# Minibinder variants against bacterial ribonuclease P protein

The target is the protein component of bacterial ribonuclease P.

Target sequence: MSQRNTFPKKLRLHNTRAIREVFEHGVYQSLGPIGVKYKMAEAKSSRFSISVKKKVGNAPCRNQIKRFIREAVRQERMYLNHAFDICFFVTNPPKYKLESAKVRHQVRRLFNDLNLEPIK

Starting binder: NSEEEELREMREMQEAMEDMFMEILEDIKRDPDDEEDKEEKEKELEDLMEFLNKHHGEFSDNEYRMMMEMAKRLLEKLKQ

Backbone model:
């Protein structure tokens, strides 16, 4: 049982203004049951935040989903060519069981899309 | 009913943002002895409190109270 259910400190999006900017002015994209909002970061490196609502499942279920997203980001962020502030959120129970490999694939596709087009 | 769907989506996004604000508070609470980030943590707490105060109407009274009280308690602890 992992006791670290958070990103490493340098990867955490913990700035109130930046989070507000992502939600108000960022671009929305759906990765199946995972919603994403993102915006070009002012910081030198990408930062990430995750929200999984209580109605999605019990604490072990929600922590597992967070772990899948964090692991996907950790493995794929080296492929980002630019710095982004990225907020992942799951607000409704997924229609199918989430698996780590599928979440990683979806995050990889997102990051590839981010690398191909400029974002204001 | 597209207006109802838009309103639900806006509410869900607001809730996600609030959850992320709570994560800021919980992360500061978890790491109380890290002197290297003390000034940055104080700034983050003050910015969050200012935001909550300025945008009070966007939160339920319970959510506002919970986040504000937690932020105040953490800020007092950091200033000891």
């Amino acid at each position: 049982m992992s006791q670290r259910n958070t990103f490493p400190k340098k990867l955490r999006l913990h700035n109130t203004r930046a989070i507000r900017e992502v939600f108000e002015h960022g671009v929305y994209q759906s990765l199946g049951p995972i919603g994403v909002k993102y915006k070009m970061a002012e910081a030198k490196s990408s930062r990430f935040s995750i929200s999984v609502k209580k109605k999605v499942g019990n604490a072990p279920c929600r922590n597992q989903i967070k772990r899948f997203i964090r692991e996907a980001v950790r493995q794929e962020r080296m492929y980002l060519n630019h710095a982004f502030d990225i907020c992942f959120f799951v607000t409704n129970p997924p229609k199918y069981k989430l698996e780590s490999a599928k979440v990683r694939h979806q995050v990889r596709r997102l990051f590839n899309d981010l690398n191909l087009e400029p974002i204001k | 009913n597209s207006e109802e769907e838009e309103l639900r989506e806006m509410r869900e996004m607001q809730e996600a943002m609030e959850d992320m604000f709570m994560e800021i508070l919980e992360d500061i609470k978890r790491d109380p002895d890290d002197e290297e980030d003390k000034e940055e943590k104080e700034k983050e707490l003050e910015d969050l409190m200012e935001f909550l105060n300025k945008h009070h109407g966007e939160f339920s009274d319970n959510e506002y109270r919970m986040m504000m009280e937690m932020a105040k308690r953490l800020l007092e602890k950091l200033k000891q």

None of these binders has been made or assayed, so all structures and binding effects are predictions.

## 1. M13E

Binder M13, in helix 1, packs against target F23, Y28, K37 and F89. M13E likely gives better binding and becomes the parent sequence. The glutamate still touches target F23 and K37 and adds a salt bridge to the lysine, which probably outweighs the lost contact with two aromatic rings.

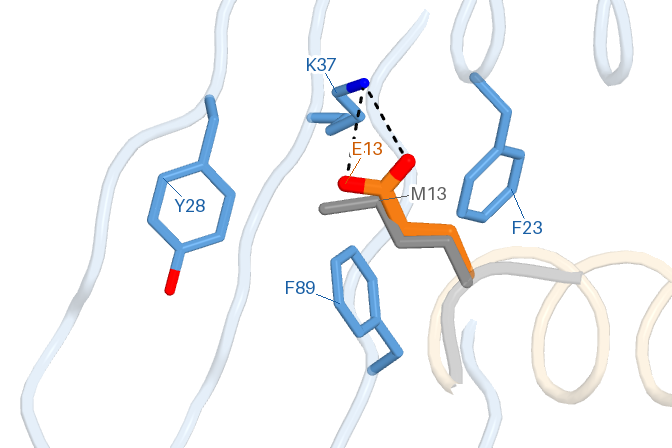
M13E beside target F23, Y28, K37 and F89, with the old side chain gray, the new one orange and target residues blue. Here and below, any dashes link polar atoms that lie close in one sampled model; a bond that most other predictions lack is treated as absent in the text.

## 2. E50Y

Binder E50, in helix 2, has no consistent target contact. The prediction places E50Y level with the parent sequence, which is retained. The tyrosine also finds no steady partner, and a new salt bridge between binder E15 and target K53 brings no evident benefit.

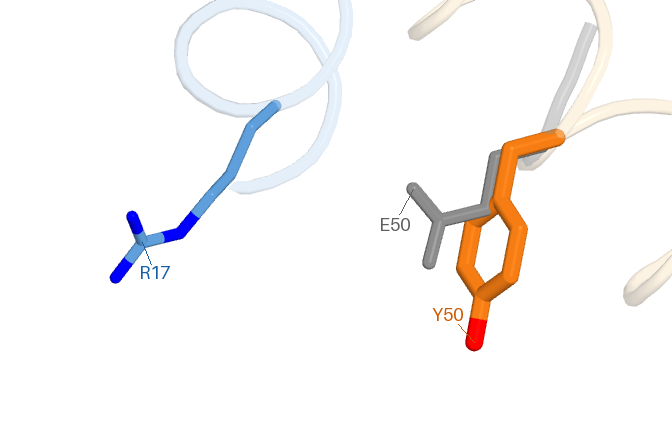
E50Y with target R17.

## 3. E13F

E13F replaces the binder glutamate that touches target F23 and pairs with target K37. If it were made, binding would probably be severely compromised, so E13 stays. The variant cannot be placed reliably on the target. Losing the charge pair while adding a rigid ring may be responsible.

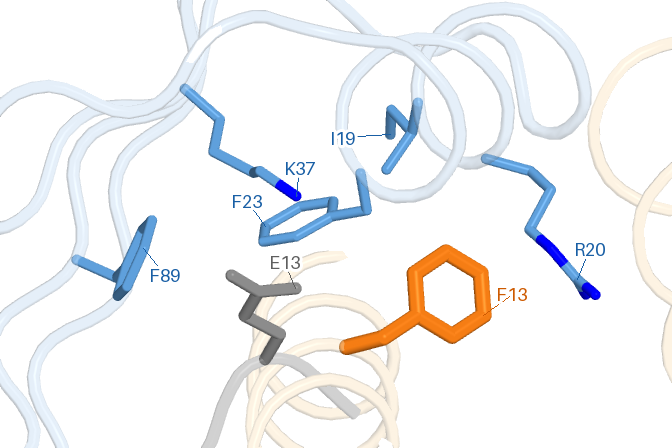
E13F, overlaid on the parent's pose, with target I19, R20, F23, K37 and F89.

## 4. E13R, F21Y, D27S, E50L

In the parent sequence, E13 pairs with target K37, F21 packs against target T16 and I19, and D27 binds target R12 and H14; E50 has no steady partner. Given these replacements, predicted binding drops sharply, and none is kept. Binder R13 touches target F23, Y28 and F89 but not K37, while S27 only grazes the aspartate's partners. Y21 preserves the packing, and L50 remains unengaged. Two lost salt bridges are a plausible cause, though their effects are not separated.

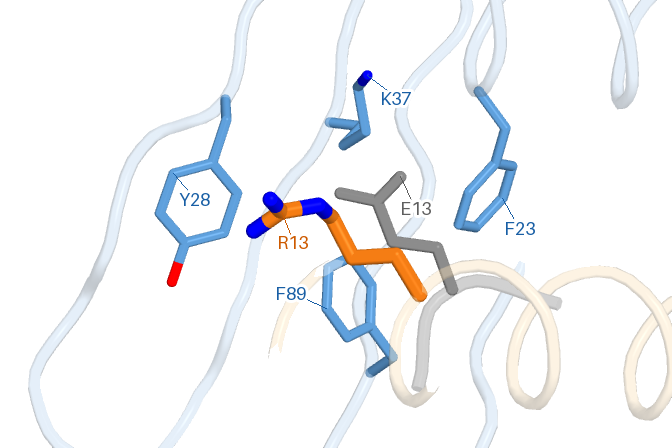
E13R with target F23, Y28, K37 and F89.

## 5. E44N

Binder E44, in helix 2, only brushes target H14, N15 and T16. The E44N variant is predicted to be the stronger binder and becomes the parent sequence. N44 hydrogen-bonds to the backbone of target H14 and T16, and its own backbone bonds to T16. The short amide, both donor and acceptor, seems to suit this stretch. Binder D47 also gains contact with target T16, while binder F51 loses it and binder E58 loses its salt bridge to target R20.

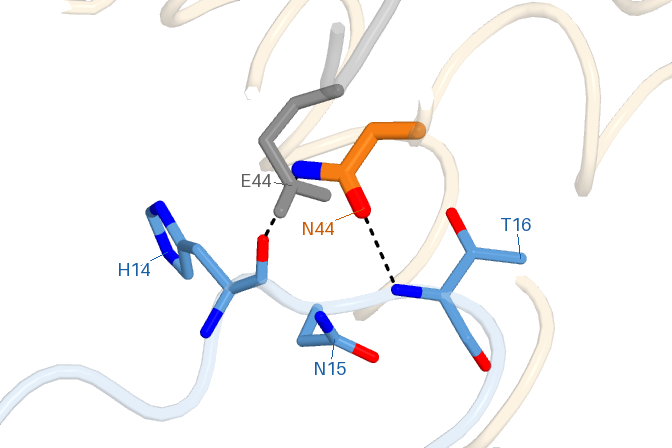
E44N with target H14, N15 and T16.

## 6. K43D

Binder K43, in helix 2, lies near the like-charged target R17. The predicted effect of K43D is neutral, and the parent sequence stands. D43 forms no lasting contact, and binder contacts around target T16 rearrange. Removing the apparent repulsion seems insufficient by itself.

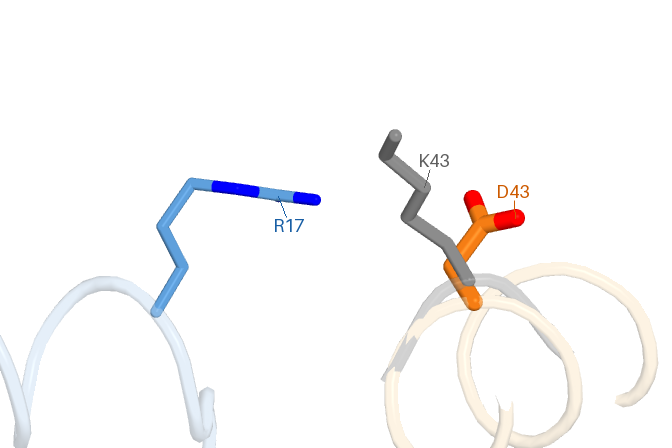
K43D with target R17.

## 7. F51Y

Binder F51, in helix 2, rests against target R20. F51Y likely leaves binding unchanged and is not adopted. Tyrosine makes the same contact, and its hydroxyl finds no target partner.

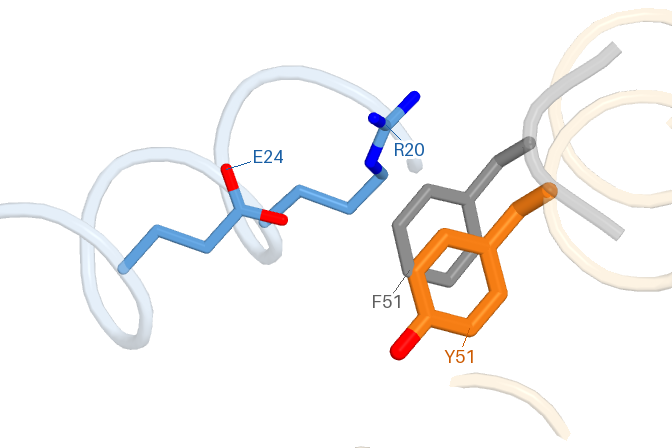
F51Y with target R20 and E24.

## 8. E12I, E13Q, D37M, N44D

All four original binder residues make polar contacts with the target: E12 with T91 and N92, E13 with K37, loop residue D37 with K9, and N44 with H14 and T16. The prediction puts this variant far below the parent sequence, and it is discarded. No dependable binding arrangement emerges. The replacements remove two salt-bridging charges and the amide donor at position 44, which may together explain the loss.

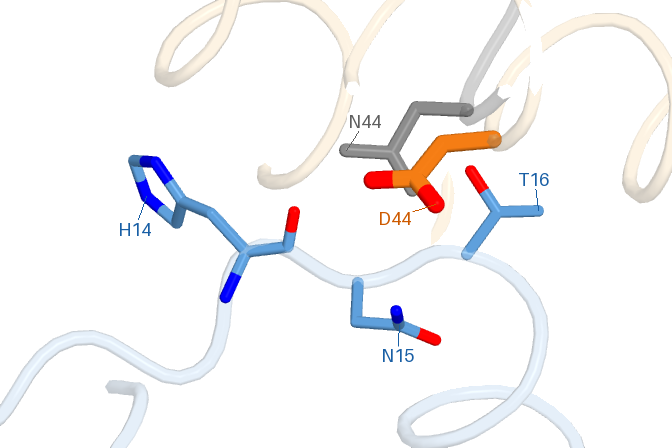
N44D, overlaid on the parent's pose, with target H14, N15 and T16.

## 9. D19L, M20W, D37Q, N44H

Binder D19 hydrogen-bonds to target S51, and binder M20 nestles among target I19, F23, S49, I50, S51 and C87. Binder D37 and N44 engage target K9 and the H14–T16 stretch, respectively. With these replacements, binding would probably be greatly weakened, so the parent sequence is retained. The variant's position on the target is uncertain. Tryptophan may be too bulky for the methionine's site, but three polar anchors change as well.

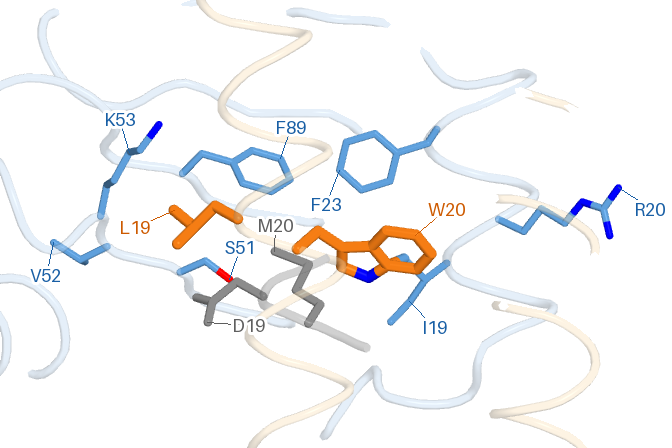
M20W and D19L with target I19, R20, F23, S51, V52, K53 and F89.

## 10. D19N, M20K, D37E, L48F

This variant replaces binder D19 at target S51, M20 in its largely nonpolar pocket, D37 at target K9, and L48 against target T16. Predicted binding falls steeply, and the replacements are dropped. Binder N19 keeps the hydrogen bond, E37 switches to target R4, and F48 has no steady contact. Binder K20 bonds to the backbone of target I50 but leaves target F23 and C87. A charge in this pocket is a plausible, though untested, source of the loss.

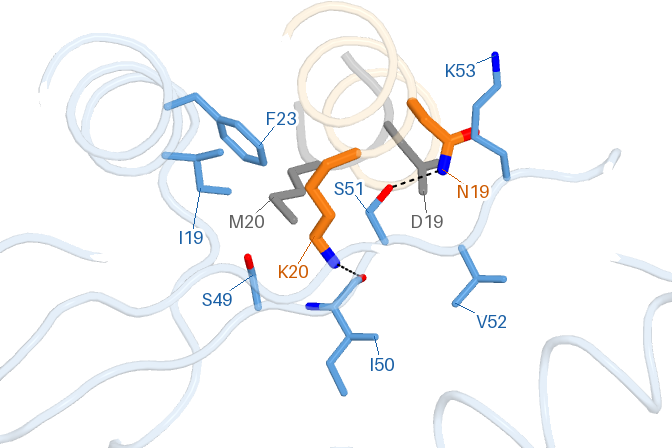
M20K and D19N with target I19, F23, S49, I50, S51, V52 and K53.

## 11. F21M

Binder F21, in helix 1, packs against target T16 and I19. The F21M variant is the weaker binder in the prediction, so F21 stays. Methionine only skims target T16 and R20, suggesting that the broad ring covers this patch better than a flexible chain.

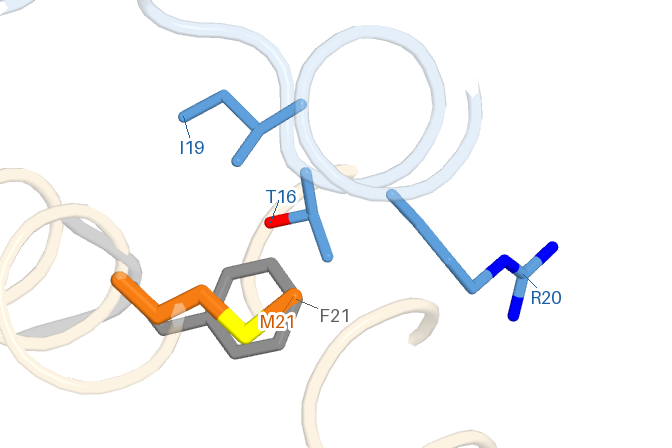
F21M with target T16, I19 and R20.

## 12. E9R, K43D, D47V, E58N

Binder E9 and E58 have no steady partners, K43 sits near target R17, and D47 touches target T16 and R17. The predicted effect is favorable, and all four replacements enter the parent sequence. Binder R9 packs against target Y28, D43 forms a salt bridge with target R17, and V47 offers a nonpolar surface to target T16 and R17; N58 remains unengaged. Binder I24 and N44 gain contact with target T16, while L48 and F51 lose their packing. K43D alone was neutral, so the gain probably depends on the other replacements or on the combination.

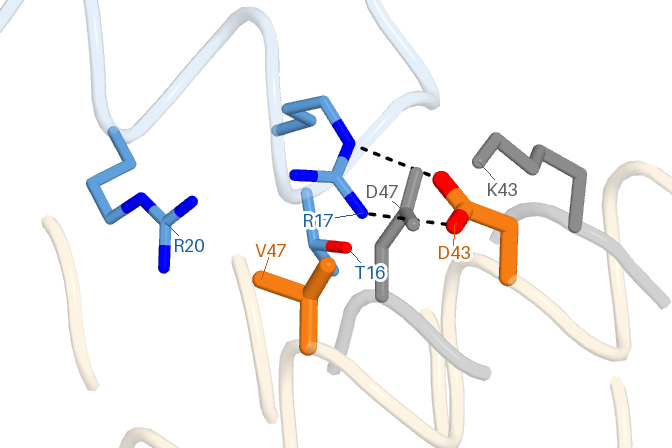
D47V and K43D with target T16, R17 and R20.

## 13. R9I, E12D, D19N, E40R

In the parent sequence, R9 touches target Y28, E12 engages target T91 and N92, D19 bonds to target S51, and E40 grazes target H14 and N15. The variant is predicted to fall below the parent sequence and is not kept. Binder I9 and N19 preserve those contacts, D12 bonds to target T91 instead of N92, and R40 remains peripheral. Binder I24 loses contact with target N15. These small shifts offer no clear explanation, although less negative charge facing a basic target may contribute.

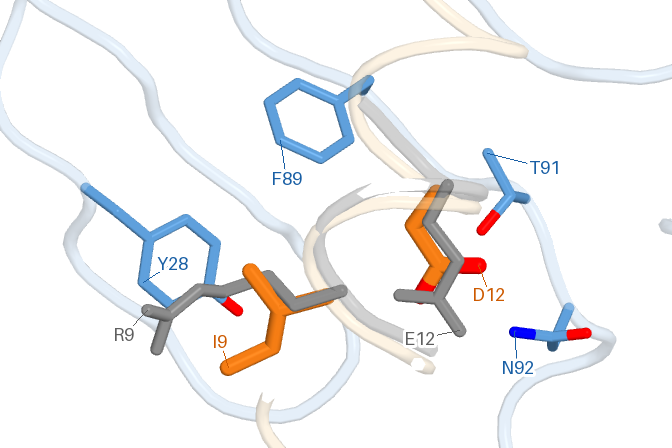
E12D and R9I with target Y28, F89, T91 and N92.

## 14. K54D

Binder K54, in helix 2, makes no regular target contact. If K54D were made, binding would probably be compromised, so K54 stays. The aspartate is equally unengaged, but binder I24 and N44 lose some contact with target T16, while binder F21 and F51 pick up target R20. Any cause appears indirect.

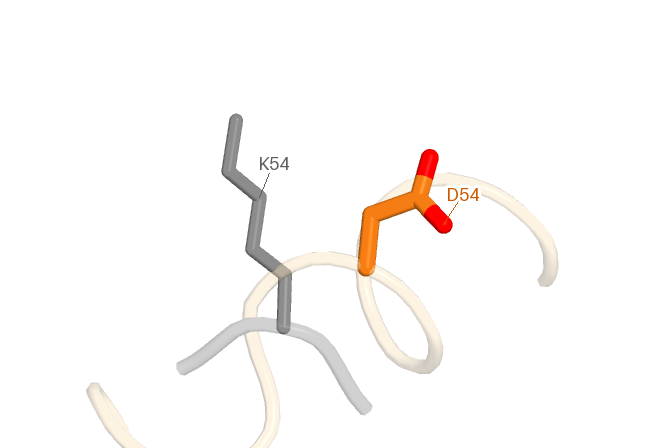
K54D, with no target residue close enough to be drawn.

## 15. E13F, I24Q, D37E, V47Y

Binder E13 and D37 pair with target K37 and K9, respectively. Binder I24 packs along target H14 to T16, and V47 against target T16 and R17. Given these replacements, predicted binding drops sharply, and the parent sequence stands. Binder Q24 and Y47 add hydrogen bonds and E37 keeps its salt bridge, but F13 cannot pair with target K37. Binder D27 also loses target H14, and binder E50 loses a salt bridge to target R20. E13F alone caused a large predicted loss in an earlier parent, making it a likely contributor.

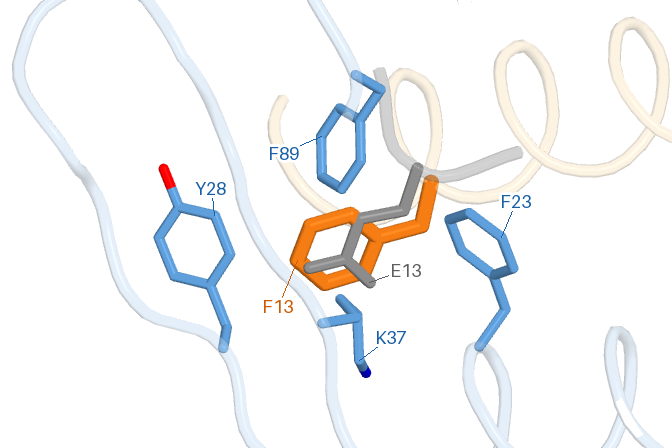
E13F with target F23, Y28, K37 and F89.

## 16. M17A, E23D, E69G, E76K

Binder M17 packs against target R20 and F23, and binder E23 pairs with target K66. E69 and E76, in helix 3, have no steady target contacts. This variant is predicted to be a much weaker binder and is discarded. Binder A17 touches only target F23, the shorter D23 loses the salt bridge, and G69 and K76 remain unengaged. Reduced reach may explain the loss, and glycine could also destabilize helix 3.

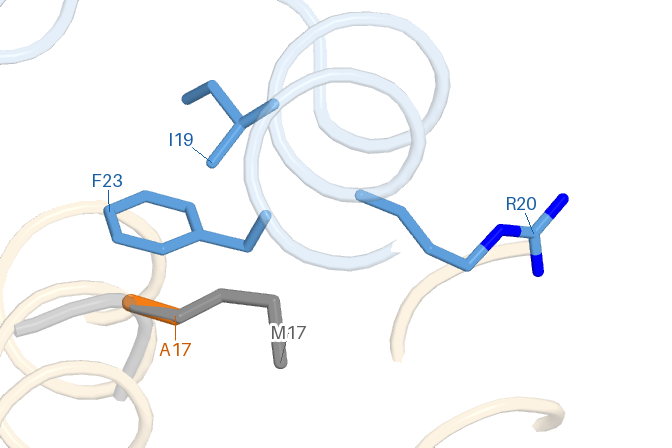
M17A with target I19, R20 and F23.

## What the predictions favor

The best design is variant 12, which carries E9R, M13E, K43D, E44N, D47V and E58N. It is predicted to bind far better than the starting binder, with a confidently modelled interface.

Final binder: NSEEEELRRMREEQEAMEDMFMEILEDIKRDPDDEEDKEEKEDNLEVLMEFLNKHHGNFSDNEYRMMMEMAKRLLEKLKQ

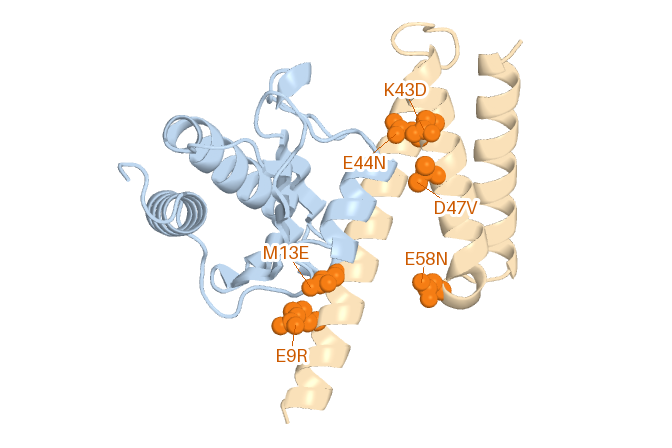
The final complex, with the target pale blue, the binder pale orange and side chains that differ from the start as orange spheres.

The predictions favor a nonpolar face on helix 1, with binder A16, M17, M20, F21 and I24 covering target T16, I19, F23, F89 and their neighbors. Acidic binder residues surround it and meet the target's basic ones: E13 with K37, E23 with K66, E36 and D37 with K9, D43 with R17, and E50 with R20. Binder E12, D19 and D27 add hydrogen bonds, while R9 and V47 add packing.

Single replacements give the firmest guidance, favoring glutamate at binder position 13, asparagine at 44 for the target backbone, and phenylalanine over methionine at 21. They argue against phenylalanine at 13 and aspartate at 54, so added negative charge is not always useful. Bulk or charge at 20 and shorter side chains at 17 and 23 also look unfavorable, although that evidence comes only from combined replacements.